Student: How does an antibody grip a site where aromatic rings sit among charged side chains and exposed backbone? The target is a head-tail connector protein from Dethiosulfovibrionaceae.

Target sequence: MTVTEPITLDEAKAHLRVEFADDDAYISALITAAREYAEAFQNRLIAARTWGEGETAPEGETVEPAGAMERQAMLLLIGHWYANREAVAVGASGSEVPLAATELLYFNRRWPV

Starting antibody Fv: VH: QVQLVQSGAEVKKPGASVKVSCKASGYTFTDLYIHWVRQAPGQGLEYMGWIRPDNGKTNYAQKFQGRVTMTRDTSISTVYMEVRRLRSDDTAVYYCATGYDGLEVWGQGTLVTVSS VL: DIVMTQSPSSLSASVGDRVTITCRASQNVGIVLHWYQHEPGKAPKLLIYAASHLQGGVTSRFSGSGSGTDFTLTISTLQPEDFATYYCLQTLDFPPTFGGGTKVDIK

The predicted pose of the binder on its target:
Amino acid sequence: MTVTEPITLDEAKAHLRVEFADDDAYISALITAAREYAEAFQNRLIAARTWGEGETAPEGETVEPAGAMERQAMLLLIGHWYANREAVAVGASGSEVPLAATELLYFNRRWPV
Amino acid sequence: QVQLVQSGAEVKKPGASVKVSCKASGYTFTDLYIHWVRQAPGQGLEYMGWIRPDNGKTNYAQKFQGRVTMTRDTSISTVYMEVRRLRSDDTAVYYCATGYDGLEVWGQGTLVTVSS
Amino acid sequence: DIVMTQSPSSLSASVGDRVTITCRASQNVGIVLHWYQHEPGKAPKLLIYAASHLQGGVTSRFSGSGSGTDFTLTISTLQPEDFATYYCLQTLDFPPTFGGGTKVDIK
């Protein structure tokens, strides 16, 4: 199963104002983390899934593609985590998620499962 | 205007079952989850679970797993909540509620009294 | 389950007083916390959603603040009609959980 991230590496780098490639793997990991965070927060799938040969899509899984608010929230998360890289490891506790990101994600949130 | 209207009060004996209805109006019934919340005498509000009217899926708080069943009839915009094997501590006012941002609209409540 | 602890459990205040009620979550709920007013014999009424957003039709005497684990409901100028029990509710994780309530009695 392959996920098509709503935020591309080039988009994330433009948002971060990063022109070098040294952090490409790190930024790609932040993109994935931001999408997973948004999906967990909203209790829904927002990124397209592609199933390989011999794989079957889970029955009842529905992808509702990320809209402008979800995309902006993911960019804010990526920016926040990138700026705090030296203070807090990616995914480590101790840094608050920006309120602006959670305000954007709240709008299309579904009830918790 | 969005409205939830519940069935009337019930008096039951321990071991019996009760089925409370909640009829929705003023919005597209399948757009919003219906939640159930109860309040026992002298106690606070207690969340029970939700049902999705579009597909009938449910989720119940652990305390109610195995004793509560929620169903719906989309043709009459109605949800049902059934509690089986009633005990005296199931005596409560039962509310249905719905909304996007929290629980915005509530039914009037249904008193269920369980006594020997 | 996320435990919501309200303080105080009850209070008495005079008309015109500023009243503050707090709610503490056992784990981070972000801003996904709501406040309700419950009068005896009536259904609960949503006052504040998502920590700080005033529900339509609710008097601006009510306000909410906080994020994460600590939240506050404030009544700026207590009125006789504010006699009720107030509850917080988190809906970040299933099951949604209410606080124990704060009963406000008017002197």
């Amino acid at each position: 199963m392959t996920v098509t991230e709503p935020i591309t590496l080039d988009e994330a780098k433009a948002h971060l104002r990063v022109e070098f490639a040294d952090d490409d793997a790190y930024i790609s990991a932040l993109i994935t983390a931001a999408r997973e965070y948004a999906e967990a927060f909203q209790n829904r799938l927002i990124a397209a899934r592609t199933w390989g040969e011999g794989e079957t899509a889970p029955e009842g899984e529905t992808v509702e593609p990320a809209g402008a608010m979800e995309r902006q929230a993911m960019l804010l998360l990526i920016g926040h985590w990138y700026a705090n890289r030296e203070a807090v490891a990616v995914g480590a506790s101790g840094s608050e998620v920006p309120l602006a990101a959670t305000e954007l994600l709240y709008f299309n949130r579904r009830w918790p499962v | 205007q969005v409205q939830l209207v519940q069935s009337g009060a019930e008096v039951k004996k321990p071991g019996a079952s009760v089925k409370v209805s909640c009829k929705a109006s003023g919005y597209t019934f399948t757009d919003l989850y219906i939640h159930w919340v109860r309040q026992a005498p002298g106690q606070g509000l207690e969340y029970m679970g939700w049902i999705r009217p579009d597909n009938g899926k449910t989720n119940y708080a652990q305390k109610f797993q195995g004793r509560v069943t929620m169903t719906r009839d989309t043709s009459i915009s109605t949800v049902y909540m059934e509690v089986r094997r009633l005990r005296s501590d199931d005596t409560a006012v039962y509310y249905c509620a719905t909304g996007y941002d929290g629980l915005e609209v509530w039914g009037q409540g249904t008193l269920v009294t369980v006594s020997s | 389950d996320i435990v919501m602890t309200q303080s105080p459990s009850s209070l008495s205040a005079s008309v015109g007083d500023r009243v503050t009620i707090t709610c503490r979550a056992s784990q981070n709920v972000g801003i996904v916390l709501h406040w309700y007013q419950h009068e005896p014999g009536k259904a609960p009424k949503l006052l504040i959603y998502a920590a700080s957003h005033l529900q339509g039709g609710v008097t601006s005497r009510f306000s909410g603040s906080g994020s994460g684990t600590d939240f506050t409901l404030t009544i700026s100028t207590l009125q006789p009609e504010d006699f009720a029990t107030y509850y917080c509710l988190q809906t970040l994780d299933f099951p949604p959980t209410f606080g124990g309530g704060t009963k406000v009695d008017i002197k």

Tutor: It has to cover the rings while leaving polar groups with partners or water. Here the target presents F41, E103, Y106 and F107 on helices, and a loop from N108 to V113 that includes W111. Every structure and outcome we discuss is computed, not measured. Antibody numbering is sequential along each chain.

Student: What does light-chain A50V do in CDR-L2?

Tutor: The modelled interface deteriorates. Valine lies against target Y106 as alanine does, but light-chain H53 loses its hydrogen bond to target E103. The branched side chain may disturb its neighbours.

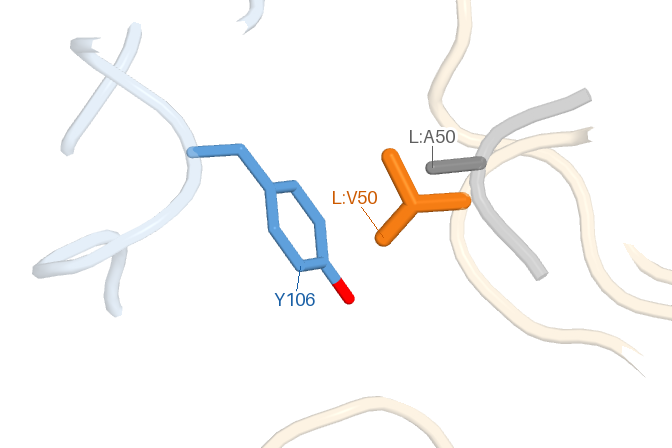
Light-chain A50V beside target Y106, with the old side chain gray, the new one orange and target residues blue. Only one of the repeated predictions is pictured each time, with dashes for its possible hydrogen bonds; only those that persist from model to model count as bonds in the text.

Student: And light-chain P96S, in CDR-L3?

Tutor: Predicted binding is essentially unchanged, so proline stays. It rests on target W111, which serine only grazes, so that contact seems to contribute little.

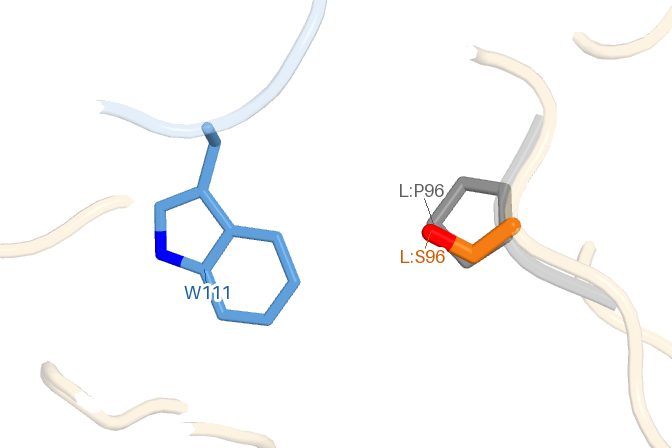
Light-chain P96S beside target W111.

Student: What about light-chain H34I, in CDR-L1?

Tutor: This variant is more likely to bind, by the model, and becomes the working design. Isoleucine has less contact with target Y106 than histidine has, but heavy-chain D101 gains a backbone hydrogen bond to that tyrosine. The benefit may be indirect, letting CDR-H3 settle against it.

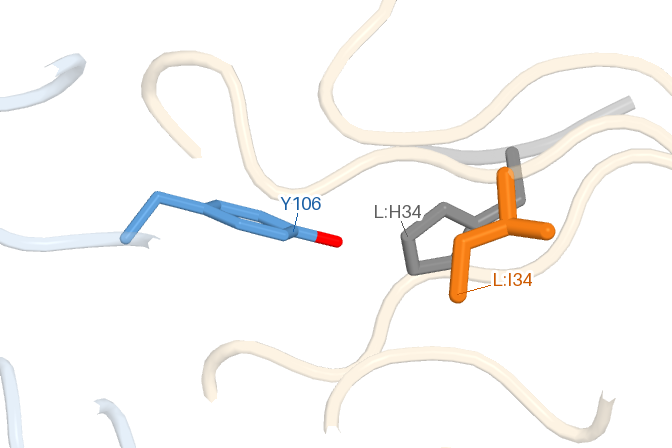
Light-chain H34I beside target Y106.

Student: How does light-chain T91D fare in CDR-L3?

Tutor: It is far less likely to bind, by the model. Threonine packs against target W111 and makes a backbone hydrogen bond to R109; with aspartate, no reliable pose emerges. Burying a charge beside the tryptophan is probably costly, even with an arginine nearby.

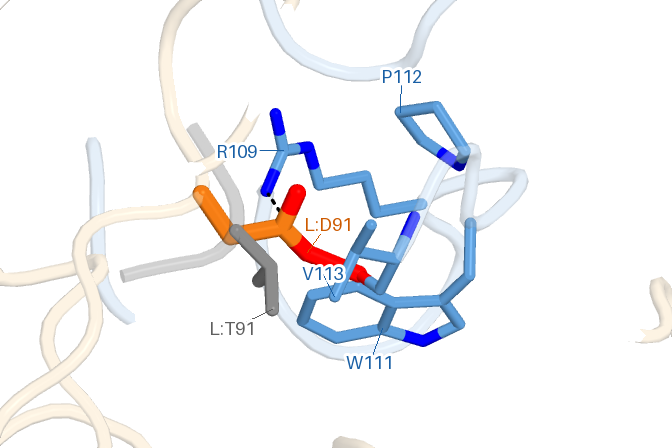
Light-chain T91D with target R109, W111, P112 and V113.

Student: Suppose heavy-chain N55Y comes with light-chain H53N, T91R and F94I?

Tutor: The modelled interface deteriorates, and the antibody docks differently. Light-chain R91 trades target R109 and W111 for hydrogen bonds to N43 and the backbone of A40 and F41. Heavy-chain Y55 meets target M1 and W51, while light-chain positions 53 and 94 lose their holds on E103 and on P112 and V113. No single substitution can be blamed.

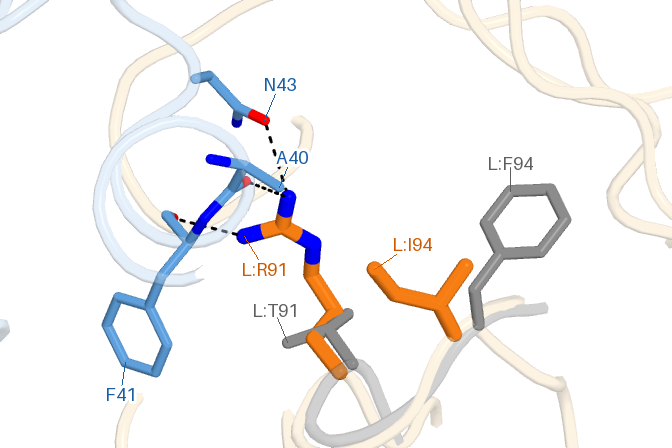
Light-chain T91R and F94I near target A40, F41 and N43, with the old binder laid onto the new pose.

Student: What happens with heavy-chain Y33A, in CDR-H1?

Tutor: Predicted binding falls sharply. Tyrosine packs against target W111, whereas alanine makes no lasting contact, and a hydrogen bond from heavy-chain H35 to W111 goes too. The ring apparently forms one wall of a pocket for the tryptophan.

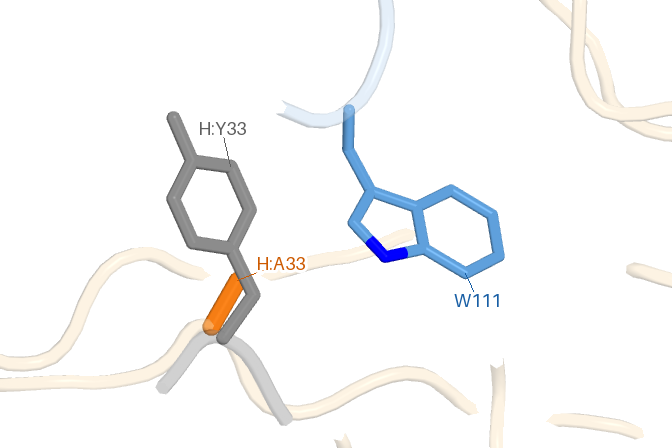
Heavy-chain Y33A beside target W111.

Student: And heavy-chain R52E and K57Y with light-chain Y49Q and D93Y?

Tutor: The modelled interface holds level, and the working design stays. Light-chain framework Q49 keeps tyrosine's packing on target Y106, hydrogen-bonds to it and reaches F107, as do heavy-chain D101 and light-chain H53. However, backbone hydrogen bonds from heavy-chain D101 to Y106 and light-chain L92 to R109 disappear. The other three positions have little contact either way. Gains and losses may cancel.

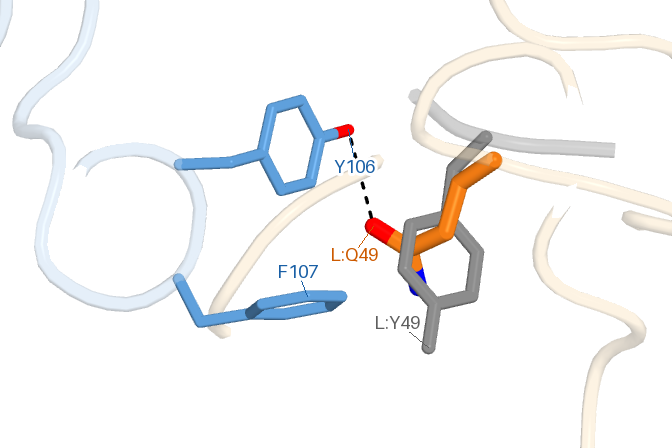
Light-chain Y49Q beside target Y106 and F107.

Student: What does light-chain I34E give?

Tutor: A variant less likely to bind, by the model. Both side chains only brush target Y106, so contacts don't explain it. Perhaps this position prefers a nonpolar residue to either histidine or a charge.

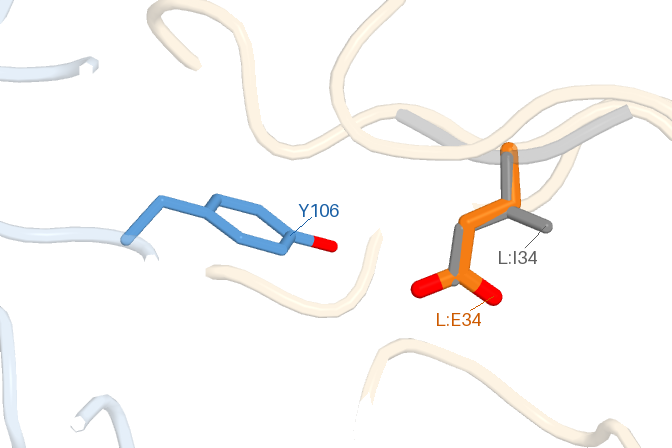
Light-chain I34E beside target Y106.

Student: And heavy-chain Y33F?

Tutor: The modelled interface deteriorates, with a changed pose. The ring leaves target W111 for E39, A40 and N43, making a backbone hydrogen bond with N43. Only a hydroxyl is removed, so it may help set the orientation, though no specific partner for it is evident.

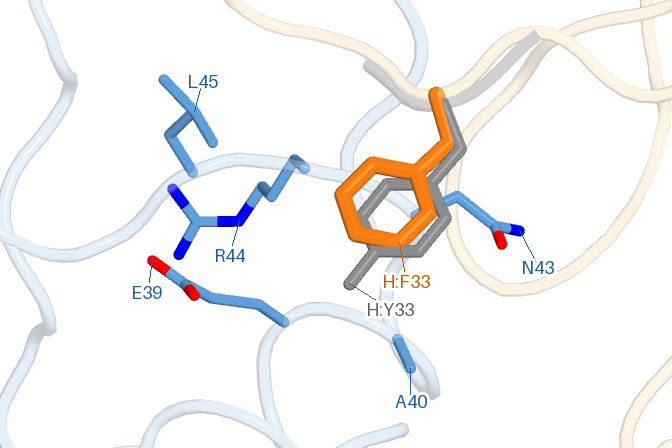
Heavy-chain Y33F near target E39, A40, N43, R44 and L45, with the old binder laid onto the new pose.

Student: How about light-chain P96L?

Tutor: The modelled interface improves, and leucine is carried forward. It keeps proline's contact with target W111 and adds P112. A longer nonpolar side chain plausibly fills space that both proline and serine leave empty.

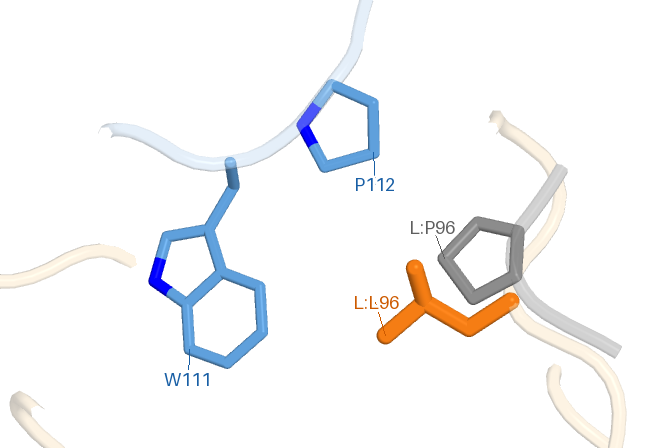
Light-chain P96L beside target W111 and P112.

Student: What of light-chain L92W, in the same loop?

Tutor: Binding is less likely, by the model. Tryptophan keeps leucine's backbone hydrogen bond to target R109 and adds packing on F41, while light-chain V32 and T91 gain contacts with R109. Those additions don't explain the decline; the bulky ring may fit with some strain.

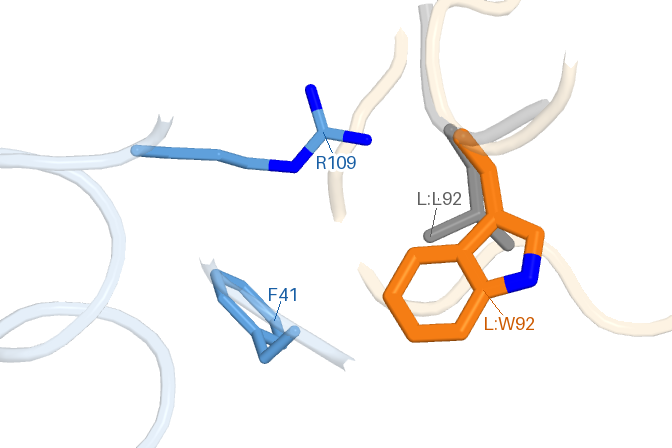
Light-chain L92W beside target F41 and R109.

Student: And heavy-chain Y33P with light-chain A50S, L92Y and L96G?

Tutor: Predicted binding drops steeply, leaving no trustworthy pose. In the working design, these positions contact target W111, Y106, R109 and P112. Stripping two side chains from around W111 is a plausible cause, but the four effects cannot be separated.

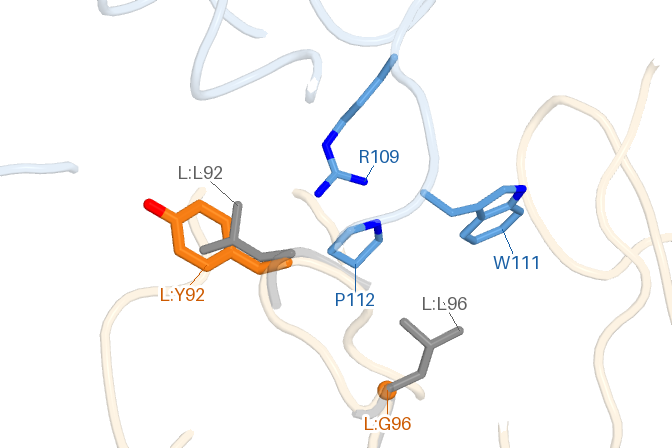
Light-chain L92Y and L96G near target R109, W111 and P112, with the variant laid onto the earlier design's pose.

Student: What about heavy-chain Y100K and D101N, in CDR-H3, with light-chain H53Y and L92M?

Tutor: By the model this is more likely to bind, and all four join the working design. Light-chain Y53 hydrogen-bonds to target E103, which histidine by now scarcely reaches, and packs on E103 and F107. Light-chain M92 keeps the backbone bond to R109 and adds F41, perhaps fitting more flexibly than tryptophan. Heavy-chain N101 keeps its backbone bond to Y106 and adds packing there, while K100 skims F107, N108 and W111, where tyrosine has no stable contact. The credit belongs to the group.

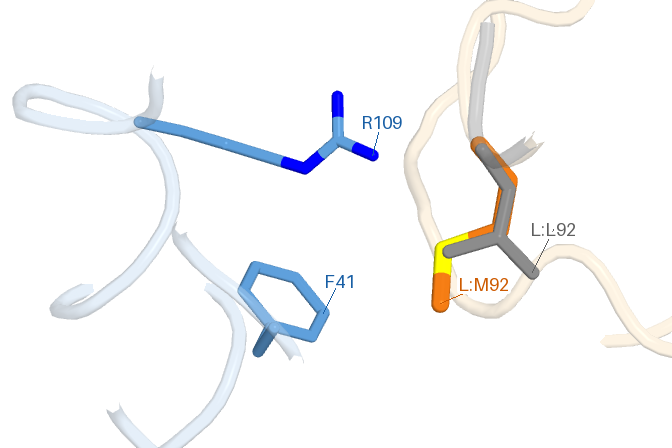
Light-chain L92M beside target F41 and R109.

Student: And light-chain D93F, in CDR-L3?

Tutor: It makes no real difference to predicted binding, so aspartate stays. Either residue just skirts target P112, although heavy-chain H35 gains a hydrogen bond to W111. This position seems peripheral.

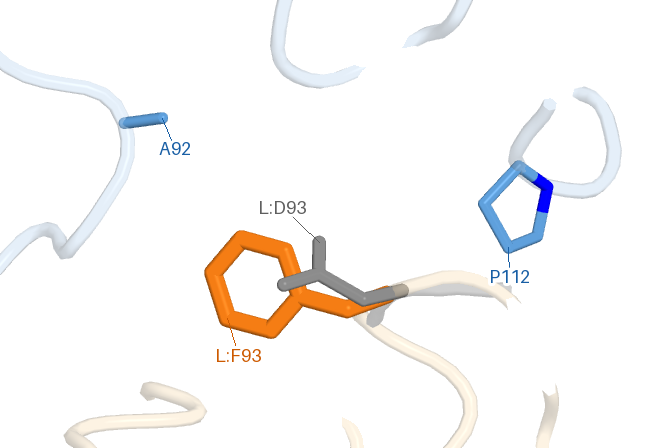
Light-chain D93F with target A92 and P112.

Student: What does heavy-chain N101K do?

Tutor: The modelled interface is about the same, and asparagine stays. Lysine keeps the backbone hydrogen bond to target Y106, but both it and light-chain Y49 stop packing on that ring. Hydrogen bonds from heavy-chain K100 to target N108 and from the heavy-chain G99 backbone to W111 may compensate.

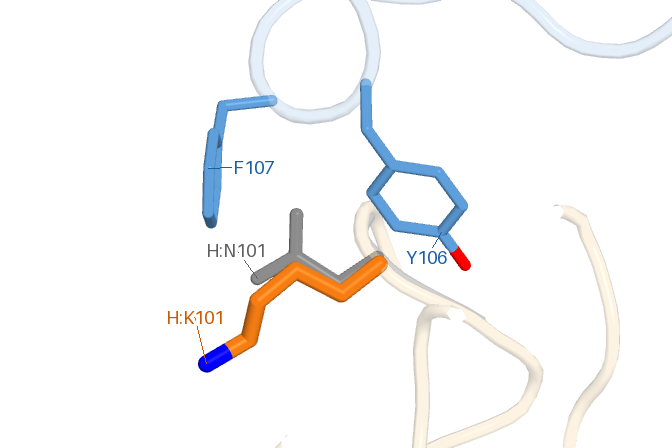
Heavy-chain N101K beside target Y106 and F107.

Student: Which design comes out best overall?

Tutor: The one with heavy-chain Y100K and D101N and light-chain H34I, H53Y, L92M and P96L. Its predicted interface is confident, and by the model it is far more likely to bind than the start.

Final design: VH: QVQLVQSGAEVKKPGASVKVSCKASGYTFTDLYIHWVRQAPGQGLEYMGWIRPDNGKTNYAQKFQGRVTMTRDTSISTVYMEVRRLRSDDTAVYYCATGKNGLEVWGQGTLVTVSS VL: DIVMTQSPSSLSASVGDRVTITCRASQNVGIVLIWYQHEPGKAPKLLIYAASYLQGGVTSRFSGSGSGTDFTLTISTLQPEDFATYYCLQTMDFPLTFGGGTKVDIK

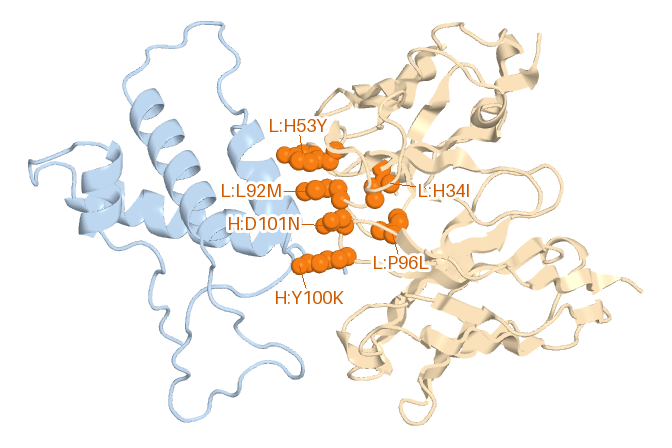
The whole final complex, with the target pale blue, the binder pale orange and side chains that differ from the start as orange spheres.

Student: So what does this target want from a binder?

Tutor: The predictions favor enclosing target W111 with heavy-chain Y33, H35 and L103 and light-chain T91 and L96: tyrosine specifically at 33, a small neutral residue at 91 and a larger aliphatic one at 96. Heavy-chain W50 and light-chain F94 hold target P112 and V113 with aromatic side chains.

Around target Y106, they favor packing from light-chain V32, Y49 and a small A50, with nonpolar I34 nearby. Backbone hydrogen bonds link heavy-chain 101 to Y106 and light-chain 91 and 92 to R109. Light-chain Y53 against E103 and F107, and M92 against F41, are supported only as part of a group.

They disfavor acidic residues at light-chain 34 and 91, valine at 50, tryptophan at 92, and replacing heavy-chain Y33. Extra contacts alone do not guarantee a better predicted fit.